# A nanobody on a helix-and-loop face of a phage head morphogenesis protein

The target is a phage head morphogenesis domain-containing protein from the Pseudomonas syringae group, and the binder is a nanobody. The chosen site poses a mixed chemical problem: one helix offers acidic, basic and greasy side chains close together, and a neighbouring loop and strand add an aromatic ring and more greasy surface. A binder must satisfy the charges without burying them badly, and cover the greasy part without crowding it. All structures and outcomes here are computed, and none has been measured.

Target sequence: MKRELDLKTQVSDEELNAMRMRNLEADIAEYSRLGFEVLYMHLSGLSSVSRRSHVERSGELFTGQEMIDWWSREENSVACRCSFAAVMVDQDGKPRSELLVTRVRQARDKWLAG

Starting nanobody sequence: QVQLQESGGGLVQAGGSLRLSCAASGSTSGIRSTGWYRQAPGKLRELVAAIMSSGFTKYADSVKGRFTISRDNAKNTVYLQMNSLKAEDTAVYYCNAFKSLGYDEDDYWGQGTQVTVSS

Folding the sequences together gives this model.
């Protein structure tokens, strides 16, 4: 049962998304300024309340603009607690190290199977 | 509100090694990158190496394989290990930190430390 006090201690969906978008935009700008070749991996917390459509994105790679566009849509940003991580890639968009991506996708696939 | 203190510069023979340190103090939350730049007399300041908060690193082609940037989060310190030094590495080395937190975006620079490589 949700209590009024619990609601008062939580960041609103709008505030959370503003923070997430600003951090994303700052990272995009700095990685670009320093000449890194990166894509951004979507990260779900894989909790019991995670939306399946958001979990399916977990471990997948997107451009910075694709991440901005996706969270700019209210249907995606409302109640979303997902995050992101930069992944270094080669000129073809392939991760230079596949370890983290593989681990995230394995966790996602386990969540989806269960 | 971020202070950067460089150390480790000096005079060294070609082929030798030095380790530069950049200790950050003050309001260090929100630092997105820390890097080393160098400037030789009559030349533009150039990026030598950078480390992102994620841990990803970038190196200038001229130092790749010889220099290593690393970070000790417990000490708020970034290091530049410089091996196989060449005369061309002679420059003033500057530490830089880029901070973005809230609406504040700032670059912070150290005062620089001289590295001189003798032949």
């Amino acid at each position: 049962m949700k209590r009024e006090l619990d609601l008062k201690t939580q960041v609103s969906d709008e505030e959370l998304n503003a923070m997430r978008m600003r951090n994303l935009e700052a990272d995009i700008a700095e990685y670009s300024r320093l000449g890194f070749e990166v894509l951004y991996m979507h990260l779900s917390g894989l909790s019991s309340v995670s939306r399946r459509s958001h979990v399916e994105r977990s471990g997948e790679l997107f451009t910075g603009q694709e991440m901005i566009d996706w969270w700019s849509r209210e249907e995606n940003s409302v109640a979303c607690r997902c995050s992101f991580a930069a992944v270094m890639v080669d000129q073809d968009g392939k991760p230079r190290s596949e370890l983290l991506v593989t681990r995230v996708r394995q966790a996602r696939d386990k969540w989806l199977a269960g | 509100q971020v202070q950067l203190q460089e150390s480790g510069g000096g005079l060294v023979q070609a082929g030798g090694s030095l380790r530069l340190s950049c200790a950050a103090s003050g309001s260090t939350s929100g630092i997105r990158s820390t890097g080393w730049y160098r400037q030789a007399p009559g030349k533009l300041r150039e990026l030598v190496a950078a480390i992102m908060s994620s841990g990803f690193t970038k190196y200038a082609d001229s130092v790749k394989g010889r220099f290593t940037i690393s970070r000790d989060n417990a000490k708020n310190t970034v290091y530049l290990q410089m091996n196989s030094l060449k005369a061309e590495d002679t420059a003033v080395y500057y530490c830089n930190a880029f901070k973005s937190l809230g609406y504040d975006e700032d670059d912070y620079w150290g005062q620089g430390t001289q590295v001189t490589v003798s032949s």

Residues are numbered sequentially along each chain. On the target, R22, N23, A26, D27, E30, Y31, R33 and L34 lie in helices, G35 and F36 in a loop, and A86 and M88 in strands. In the starting binder, CDR1 faces the charged stretch: R32 reaches N23, A26 and D27, while S33 hydrogen-bonds to E30. CDR2 covers the greasy end, with A50 on L34, M52 on E30, Y31 and F36, S54 bonded to Y31, F56 among Y31, F36, A86, V87 and M88, and K58 at G35 and F36. From the framework, Y37 bonds to R33; from CDR3, F98 rests on E30.

## 1. Trial 1: R32D

This CDR1 mutation replaces a basic residue with an acidic one. In the baseline, R32 forms a salt bridge with the target's D27, hydrogen-bonds to N23 and touches A26. With R32D, this binder is predicted to grip the target far worse, and the baseline stays as it is. The model settles on no reliable placement for D32, so its new contacts cannot be read. A likely reason is charge: an acid now faces the acidic D27.

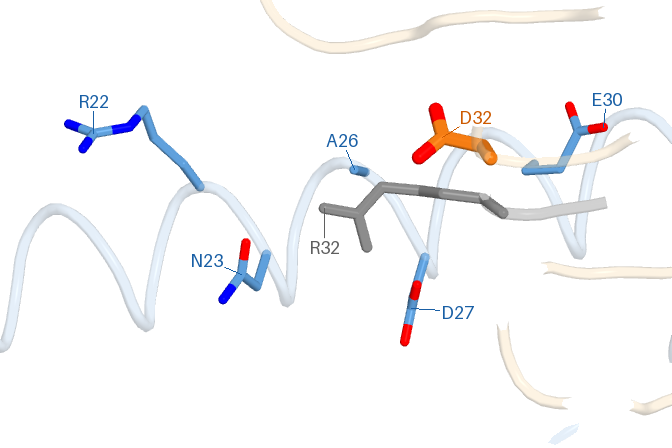
R32D, with the old side chain in gray, the new one in orange and target residues R22, N23, A26, D27 and E30 in blue. Only one of the repeated predictions is pictured each time, with dashes for its possible hydrogen bonds; the text counts only contacts that most of the models share.

## 2. Trial 2: F56Y + F98Y

Two phenylalanines become tyrosines, one in CDR2 and one in CDR3. F56 sits against the target's Y31, F36, A86, V87 and M88; F98 lies on E30. If we introduce F56Y + F98Y, what we expect to see is tighter binding, and the pair becomes the baseline. Y56 keeps most of its greasy contacts and adds hydrogen bonds to the backbone of A86 and M88, while Y98 still rests on E30. The added polar group at 56 may help, but the two mutations arrive together and the gain cannot be divided between them.

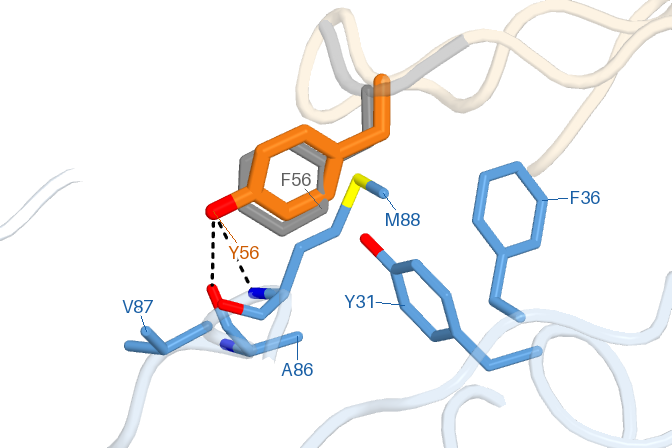
F56Y, with target residues Y31, F36, A86, V87 and M88.

## 3. Trial 3: R32H

The CDR1 arginine is changed again, this time to histidine. R32 still holds D27 by a salt bridge, bonds to N23 and touches A26. As a result of R32H, predicted affinity holds at about the same level, and the baseline is kept. H32 touches N23 and A26 and hydrogen-bonds to D27. Elsewhere, Y56 loses its bond to the backbone of A86, and the binder's Y103 leaves R22. Histidine probably suffices because it is still polar enough to satisfy D27.

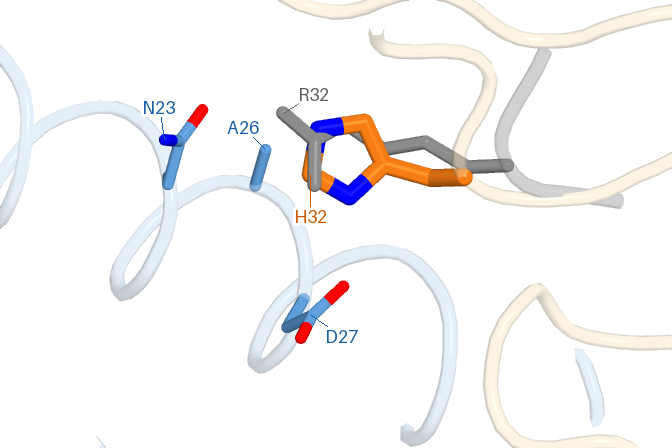
R32H, with target residues N23, A26 and D27.

## 4. Trial 4: A50P

Position 50, in CDR2, faces the greasy end of the target's helix, where A50 touches only L34. The likely effect of A50P is that binding gets stronger, by prediction, and P50 joins the baseline. The proline touches F36 as well as L34, and the neighbouring M52 now reaches L34 too. The inference is simple: a slightly larger nonpolar side chain covers more of a nonpolar patch.

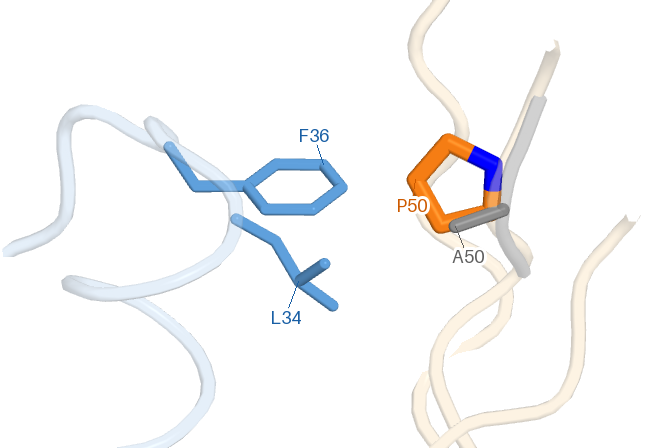
A50P, with target residues L34 and F36.

## 5. Trial 5: Y56W + T57N

Both mutations are in CDR2. Y56 nestles among the target's Y31, F36, V87 and M88 and bonds to the backbone of M88; T57 has only marginal contact with F36. Y56W + T57N is predicted to weaken binding greatly, so the baseline does not change. Neither new residue has a dependable modelled position. Tryptophan's extra bulk may be too much for the space Y56 fills, but T57N changes at the same time and its share is unknown.

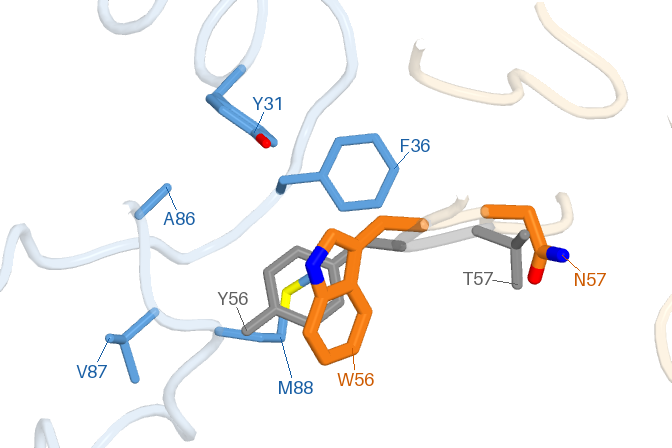
Y56W + T57N, with target residues Y31, F36, A86, V87 and M88.

## 6. Trial 6: S33A + M52R

This trial joins a CDR1 mutation to a CDR2 one. S33 hydrogen-bonds to the target's E30, and M52 spans E30, Y31, L34 and F36. With S33A + M52R, this binder is predicted to grip the target far worse, and the baseline stands. The modelled interface is too uncertain to give new contacts. The pair removes a polar partner of E30 and puts a charge beside greasy L34 and F36; either could contribute, and the trial does not separate them.

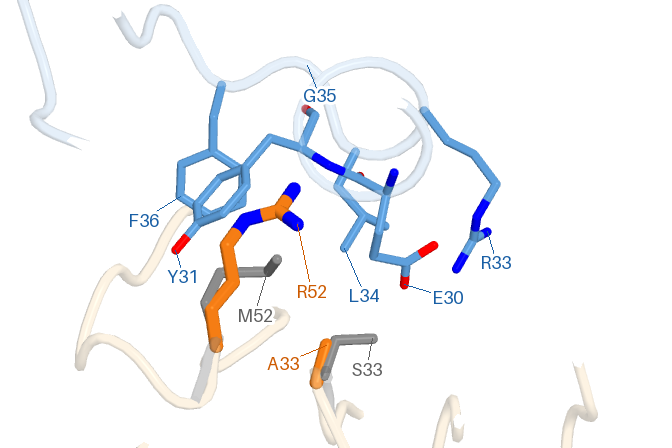
S33A + M52R laid onto the earlier design's pose, with target residues E30, Y31, R33, L34, G35 and F36.

## 7. Trial 7: S33K + S54W

Two small serines are replaced by much larger residues. S33 bonds to the target's E30, and S54, in CDR2, bonds to Y31. If we introduce S33K + S54W, what we expect to see is much looser binding, and the baseline is retained. Again the model gives no trustworthy contacts for the new residues. K33 has the right charge for E30, so charge alone does not account for the result; the added bulk is a plausible cause, though at which position is open.

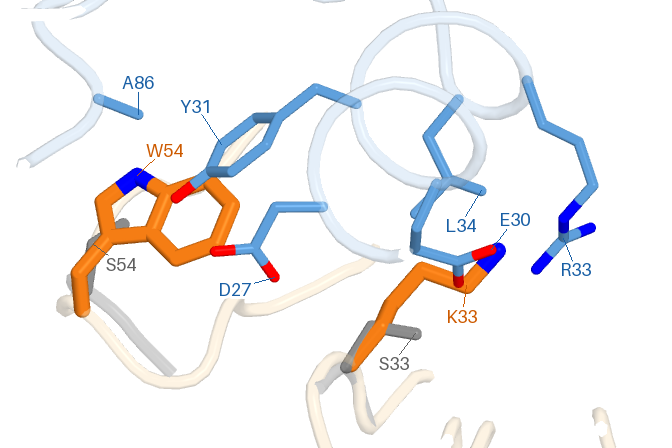
S33K + S54W laid onto the earlier design's pose, with target residues D27, E30, Y31, R33, L34 and A86.

## 8. Trial 8: Y98F

This CDR3 mutation takes away a single hydroxyl group. Y98 lies against the target's E30 and has no other listed contact. As a result of Y98F, predicted affinity holds at about the same level, and the baseline keeps Y98. F98 rests on E30 just as the tyrosine did. The hydroxyl seems to do little here, in line with its having no hydrogen bond to the target.

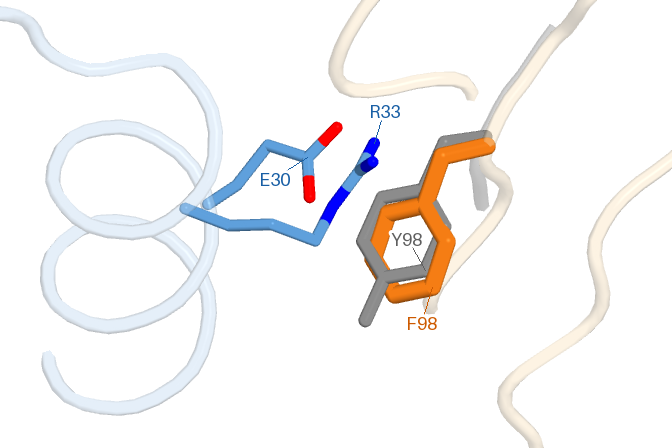
Y98F, with target residues E30 and R33.

## 9. Trial 9: Y56K

An aromatic residue in CDR2 gives way to a flexible, positively charged one. Y56 touches the target's Y31, F36, V87 and M88 and bonds to the backbone of M88. The likely effect of Y56K is that binding gets weaker, by prediction, and the baseline is unchanged. K56 still meets Y31 and M88 and bonds to the backbone of A86, but it gives up F36 and V87, and M52 loses L34. A charged chain is probably a poor substitute for an aromatic ring on this greasy surface.

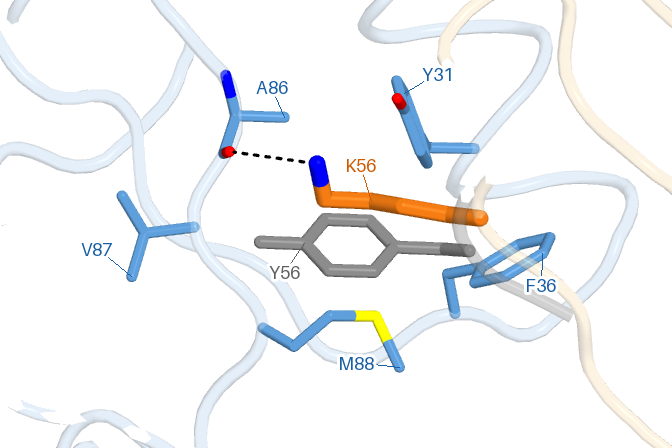
Y56K, with target residues Y31, F36, A86, V87 and M88.

## 10. Trial 10: Y56P

The same tyrosine is now replaced by proline, which is nonpolar but smaller and has no aromatic ring. Y56 has the contacts just described for the baseline. Y56P is predicted to weaken binding greatly, and Y56 remains. P56 touches only F36 and M88, losing Y31, V87 and the backbone bond, while M52 again comes away from L34. The smaller side chain likely leaves too much of the target uncovered.

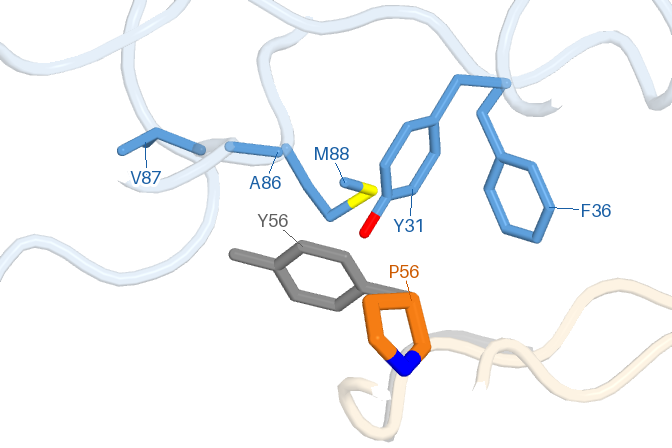
Y56P, with target residues Y31, F36, A86, V87 and M88.

## 11. Trial 11: Y98L

Here the CDR3 tyrosine that rests on the target's E30 becomes a leucine. With Y98L, this binder is predicted to grip the target about the same, and the baseline is kept. L98 still lies on E30. Nearby, R32 also touches E30, and the framework residue L47 meets L34. These extra contacts bring no predicted gain, so E30 appears to accept a nonpolar neighbour here without much consequence.

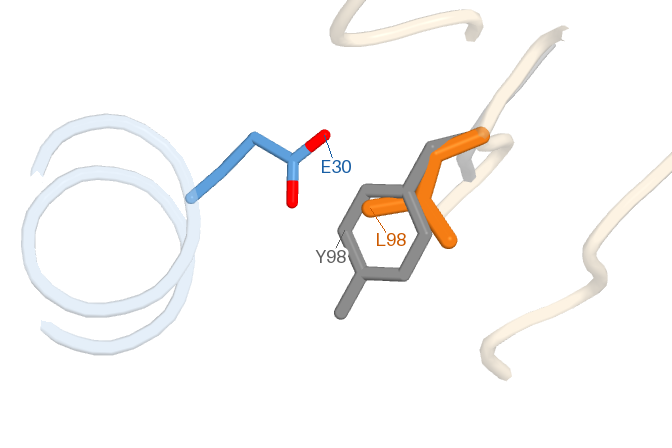
Y98L, with target residue E30.

## 12. Trial 12: S54Y

S54 is a small CDR2 residue whose contact is a hydrogen bond to the target's Y31. This mutation gives it a large aromatic side chain. If we introduce S54Y, what we expect to see is much looser binding, and S54 stays in the baseline. Yet Y54 gains contacts, touching Y31, A85 and A86 and bonding to the backbone of F84, while R32 now touches N23. The contacts do not explain the loss. Size may matter, but a longer contact list is clearly no guarantee of a better prediction.

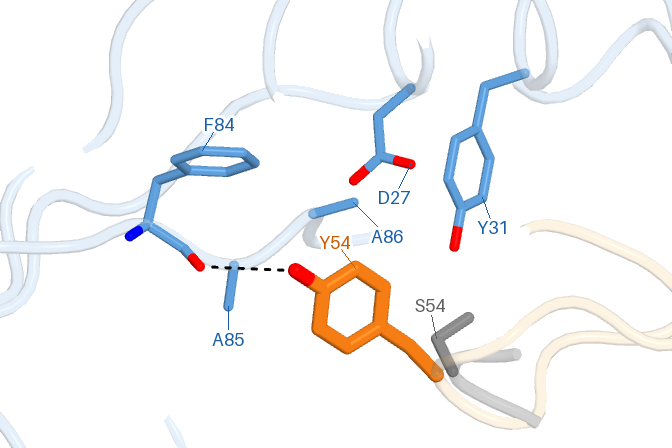
S54Y, with target residues D27, Y31, F84, A85 and A86.

## 13. Trial 13: Y56F + Y98A

One mutation removes the hydroxyl at 56; the other trims 98 to a methyl group. Y56 covers Y31, F36, V87 and M88 on the target and bonds to the backbone of M88, and Y98 rests on E30. As a result of Y56F + Y98A, predicted affinity holds at about the same level, and the baseline does not move. F56 loses the backbone bond but touches A86 along with the other four residues, while A98 only grazes E30 and R33. Keeping an aromatic ring at 56 may be what preserves binding, though opposing effects from the pair could also cancel.

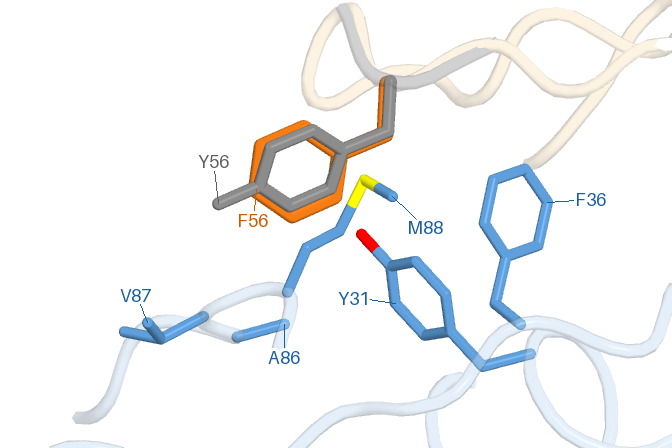
Y56F, from the pair Y56F + Y98A, with target residues Y31, F36, A86, V87 and M88.

## 14. Trial 14: Y98V

Position 98 changes once more, from tyrosine to the compact, nonpolar valine. Y98 contacts the target's E30. The likely effect of Y98V is that binding gets stronger, by prediction, and V98 enters the baseline. V98 still touches E30, and L47 now meets L34. That second contact also appeared with Y98L, which brought no gain, so it cannot be the whole explanation. The contacts leave the advantage of valine unexplained.

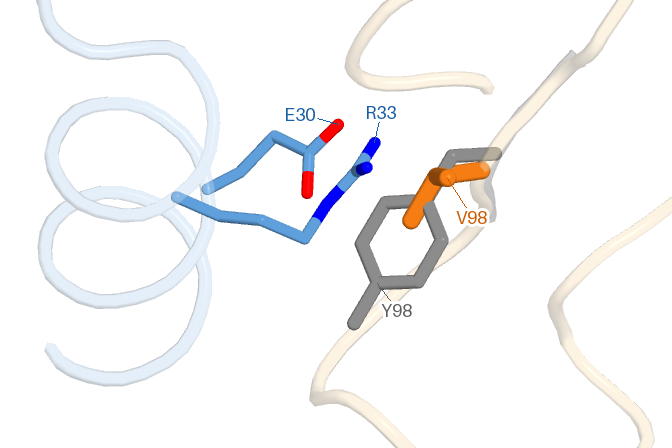
Y98V, with target residues E30 and R33.

## 15. Trial 15: Y56G

Glycine removes the side chain at 56 altogether. In the current baseline, Y56 touches the target's Y31, F36, V87 and M88 and bonds to the backbone of A86 and M88. Y56G is predicted to weaken binding greatly, and the baseline holds. G56 has only faint contact with F36 and M88, and M52 no longer reaches L34. The plain inference is that this site needs a side chain to fill it.

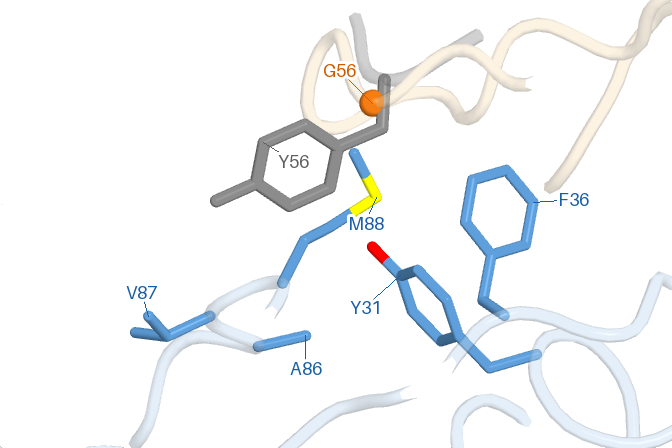
Y56G, with target residues Y31, F36, A86, V87 and M88.

## 16. Trial 16: L101F

This mutation enlarges a CDR3 residue at the margin of the interface, where L101 comes only lightly against the target's A26. With L101F, this binder is predicted to grip the target about the same, and L101 stays. F101 makes no steady contact with the target. The binder's E105 now sits near E30, a pairing of like charges. Since L101 contributed little contact, there was probably little to lose.

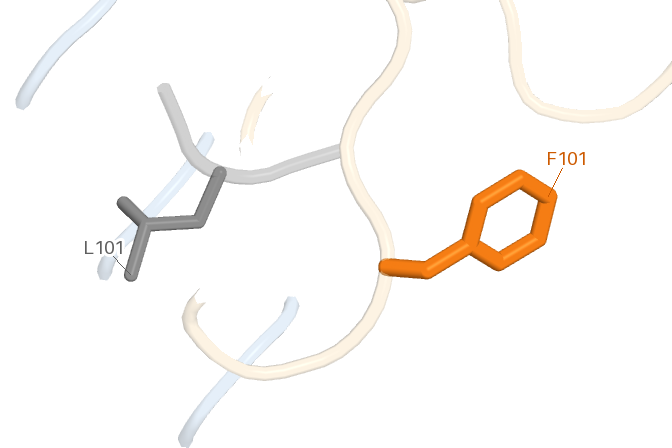
L101F, with the old binder laid onto the new pose and no target residue close enough to be drawn.

## 17. Trial 17: P50F

Position 50 is revisited with a much larger nonpolar residue. P50 covers the target's L34 and F36. If we introduce P50F, what we expect to see is much looser binding, and P50 is retained. The model cannot place F50 reliably, so no contacts can be compared. Phenylalanine suits a greasy patch in polarity, which leaves its size as the likelier problem.

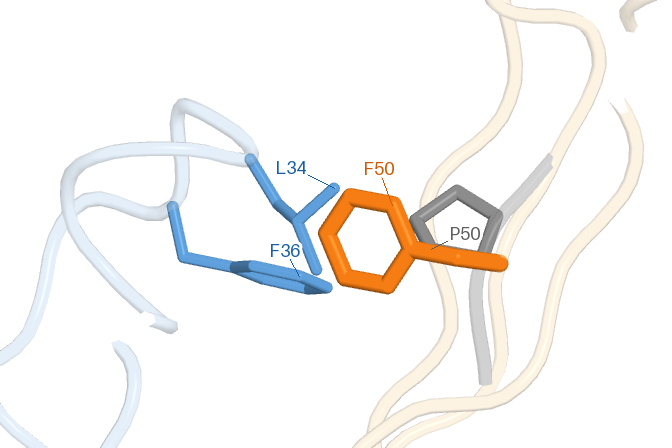
P50F laid onto the earlier design's pose, with target residues L34 and F36.

## 18. Trial 18: Y56R + L101F

A charged residue at 56 is paired with the larger ring at 101. Y56 touches the target's Y31, F36, V87 and M88 and bonds to the backbone of A86 and M88; L101 only brushes A26. As a result of Y56R + L101F, predicted affinity decreases greatly, and the baseline stays. R56 keeps Y31, M88 and the A86 backbone bond but loses F36 and V87. F101 touches R22, E105 nears E30, and M52 leaves L34. L101F alone was about neutral in this same baseline, so suspicion falls on R56, where a charge replaces an aromatic ring.

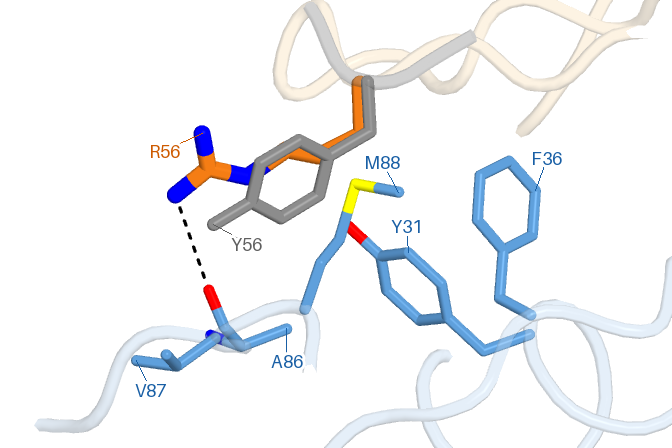
Y56R, from the pair Y56R + L101F, with target residues Y31, F36, A86, V87 and M88.

## 19. Trial 19: Y56H

Histidine at 56 is aromatic, like tyrosine, but smaller and more polar. The baseline's Y56 contacts the target's Y31, F36, V87 and M88, with bonds to the backbone of A86 and M88. The likely effect of Y56H is that binding gets stronger, by prediction, and H56 is carried forward. It hydrogen-bonds to Y31 and touches Y31, F36, A86 and M88, giving up V87 and both backbone bonds. M52 also loses L34, so that contact is evidently not essential. A compact ring that is also polar seems to suit this mixed pocket.

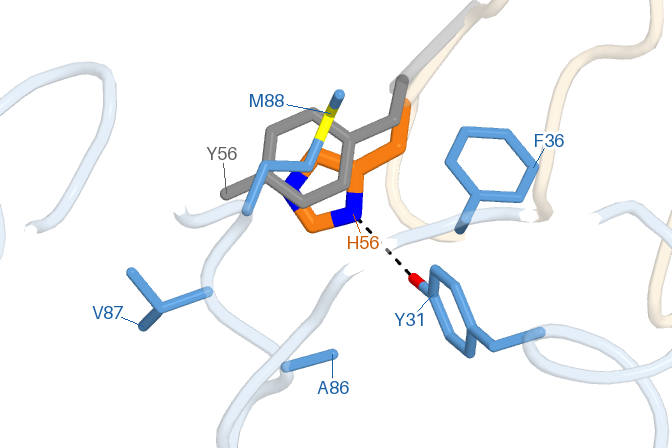
Y56H, with target residues Y31, F36, A86, V87 and M88.

## The best design

The best design is the one from trial 19. It differs from the start by A50P, F56H and F98V, and its predicted binding is far better than the starting nanobody's.

Final nanobody sequence: QVQLQESGGGLVQAGGSLRLSCAASGSTSGIRSTGWYRQAPGKLRELVAPIMSSGHTKYADSVKGRFTISRDNAKNTVYLQMNSLKAEDTAVYYCNAVKSLGYDEDDYWGQGTQVTVSS

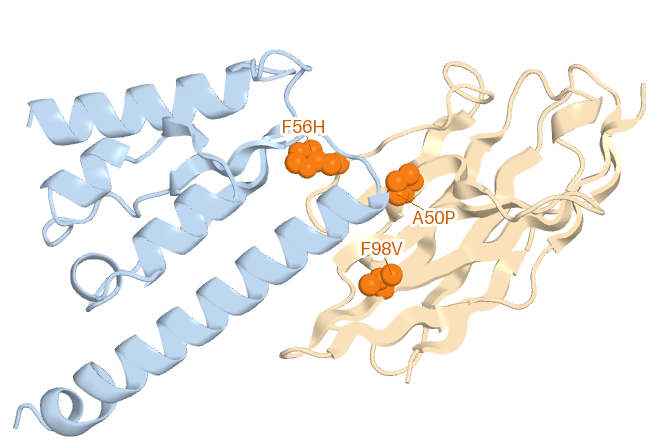
The whole final complex, with the target in pale blue, the binder in pale orange and the side chains that differ from the start as orange spheres.

## What this target wants from a binder

The predictions favor a polar residue at binder position 32 that can satisfy the target's D27. Arginine and histidine serve about equally, while an acid there is strongly disfavored.

Position 56 is the most thoroughly tested. It favors a modest aromatic side chain against Y31, F36 and M88, with histidine best and tyrosine and phenylalanine workable. Lysine, proline and glycine all lose, and arginine and tryptophan fared badly in pairs that leave some doubt. At position 50, a compact nonpolar residue is favored over L34 and F36: proline beats alanine, and phenylalanine appears too large.

Position 54 favors a small residue such as serine beside Y31, since tyrosine there is costly despite its added contacts. Keeping S33 near E30 and M52 across the greasy end is the cautious choice, but both were changed only in pairs, so their separate worth is unproven. Position 98 is forgiving, with valine favored, and phenylalanine at 101 offers nothing by itself.

The broader lesson is to match charge at the acidic stretch, cover the greasy end with side chains of limited size, and not to judge a mutation by its number of contacts alone.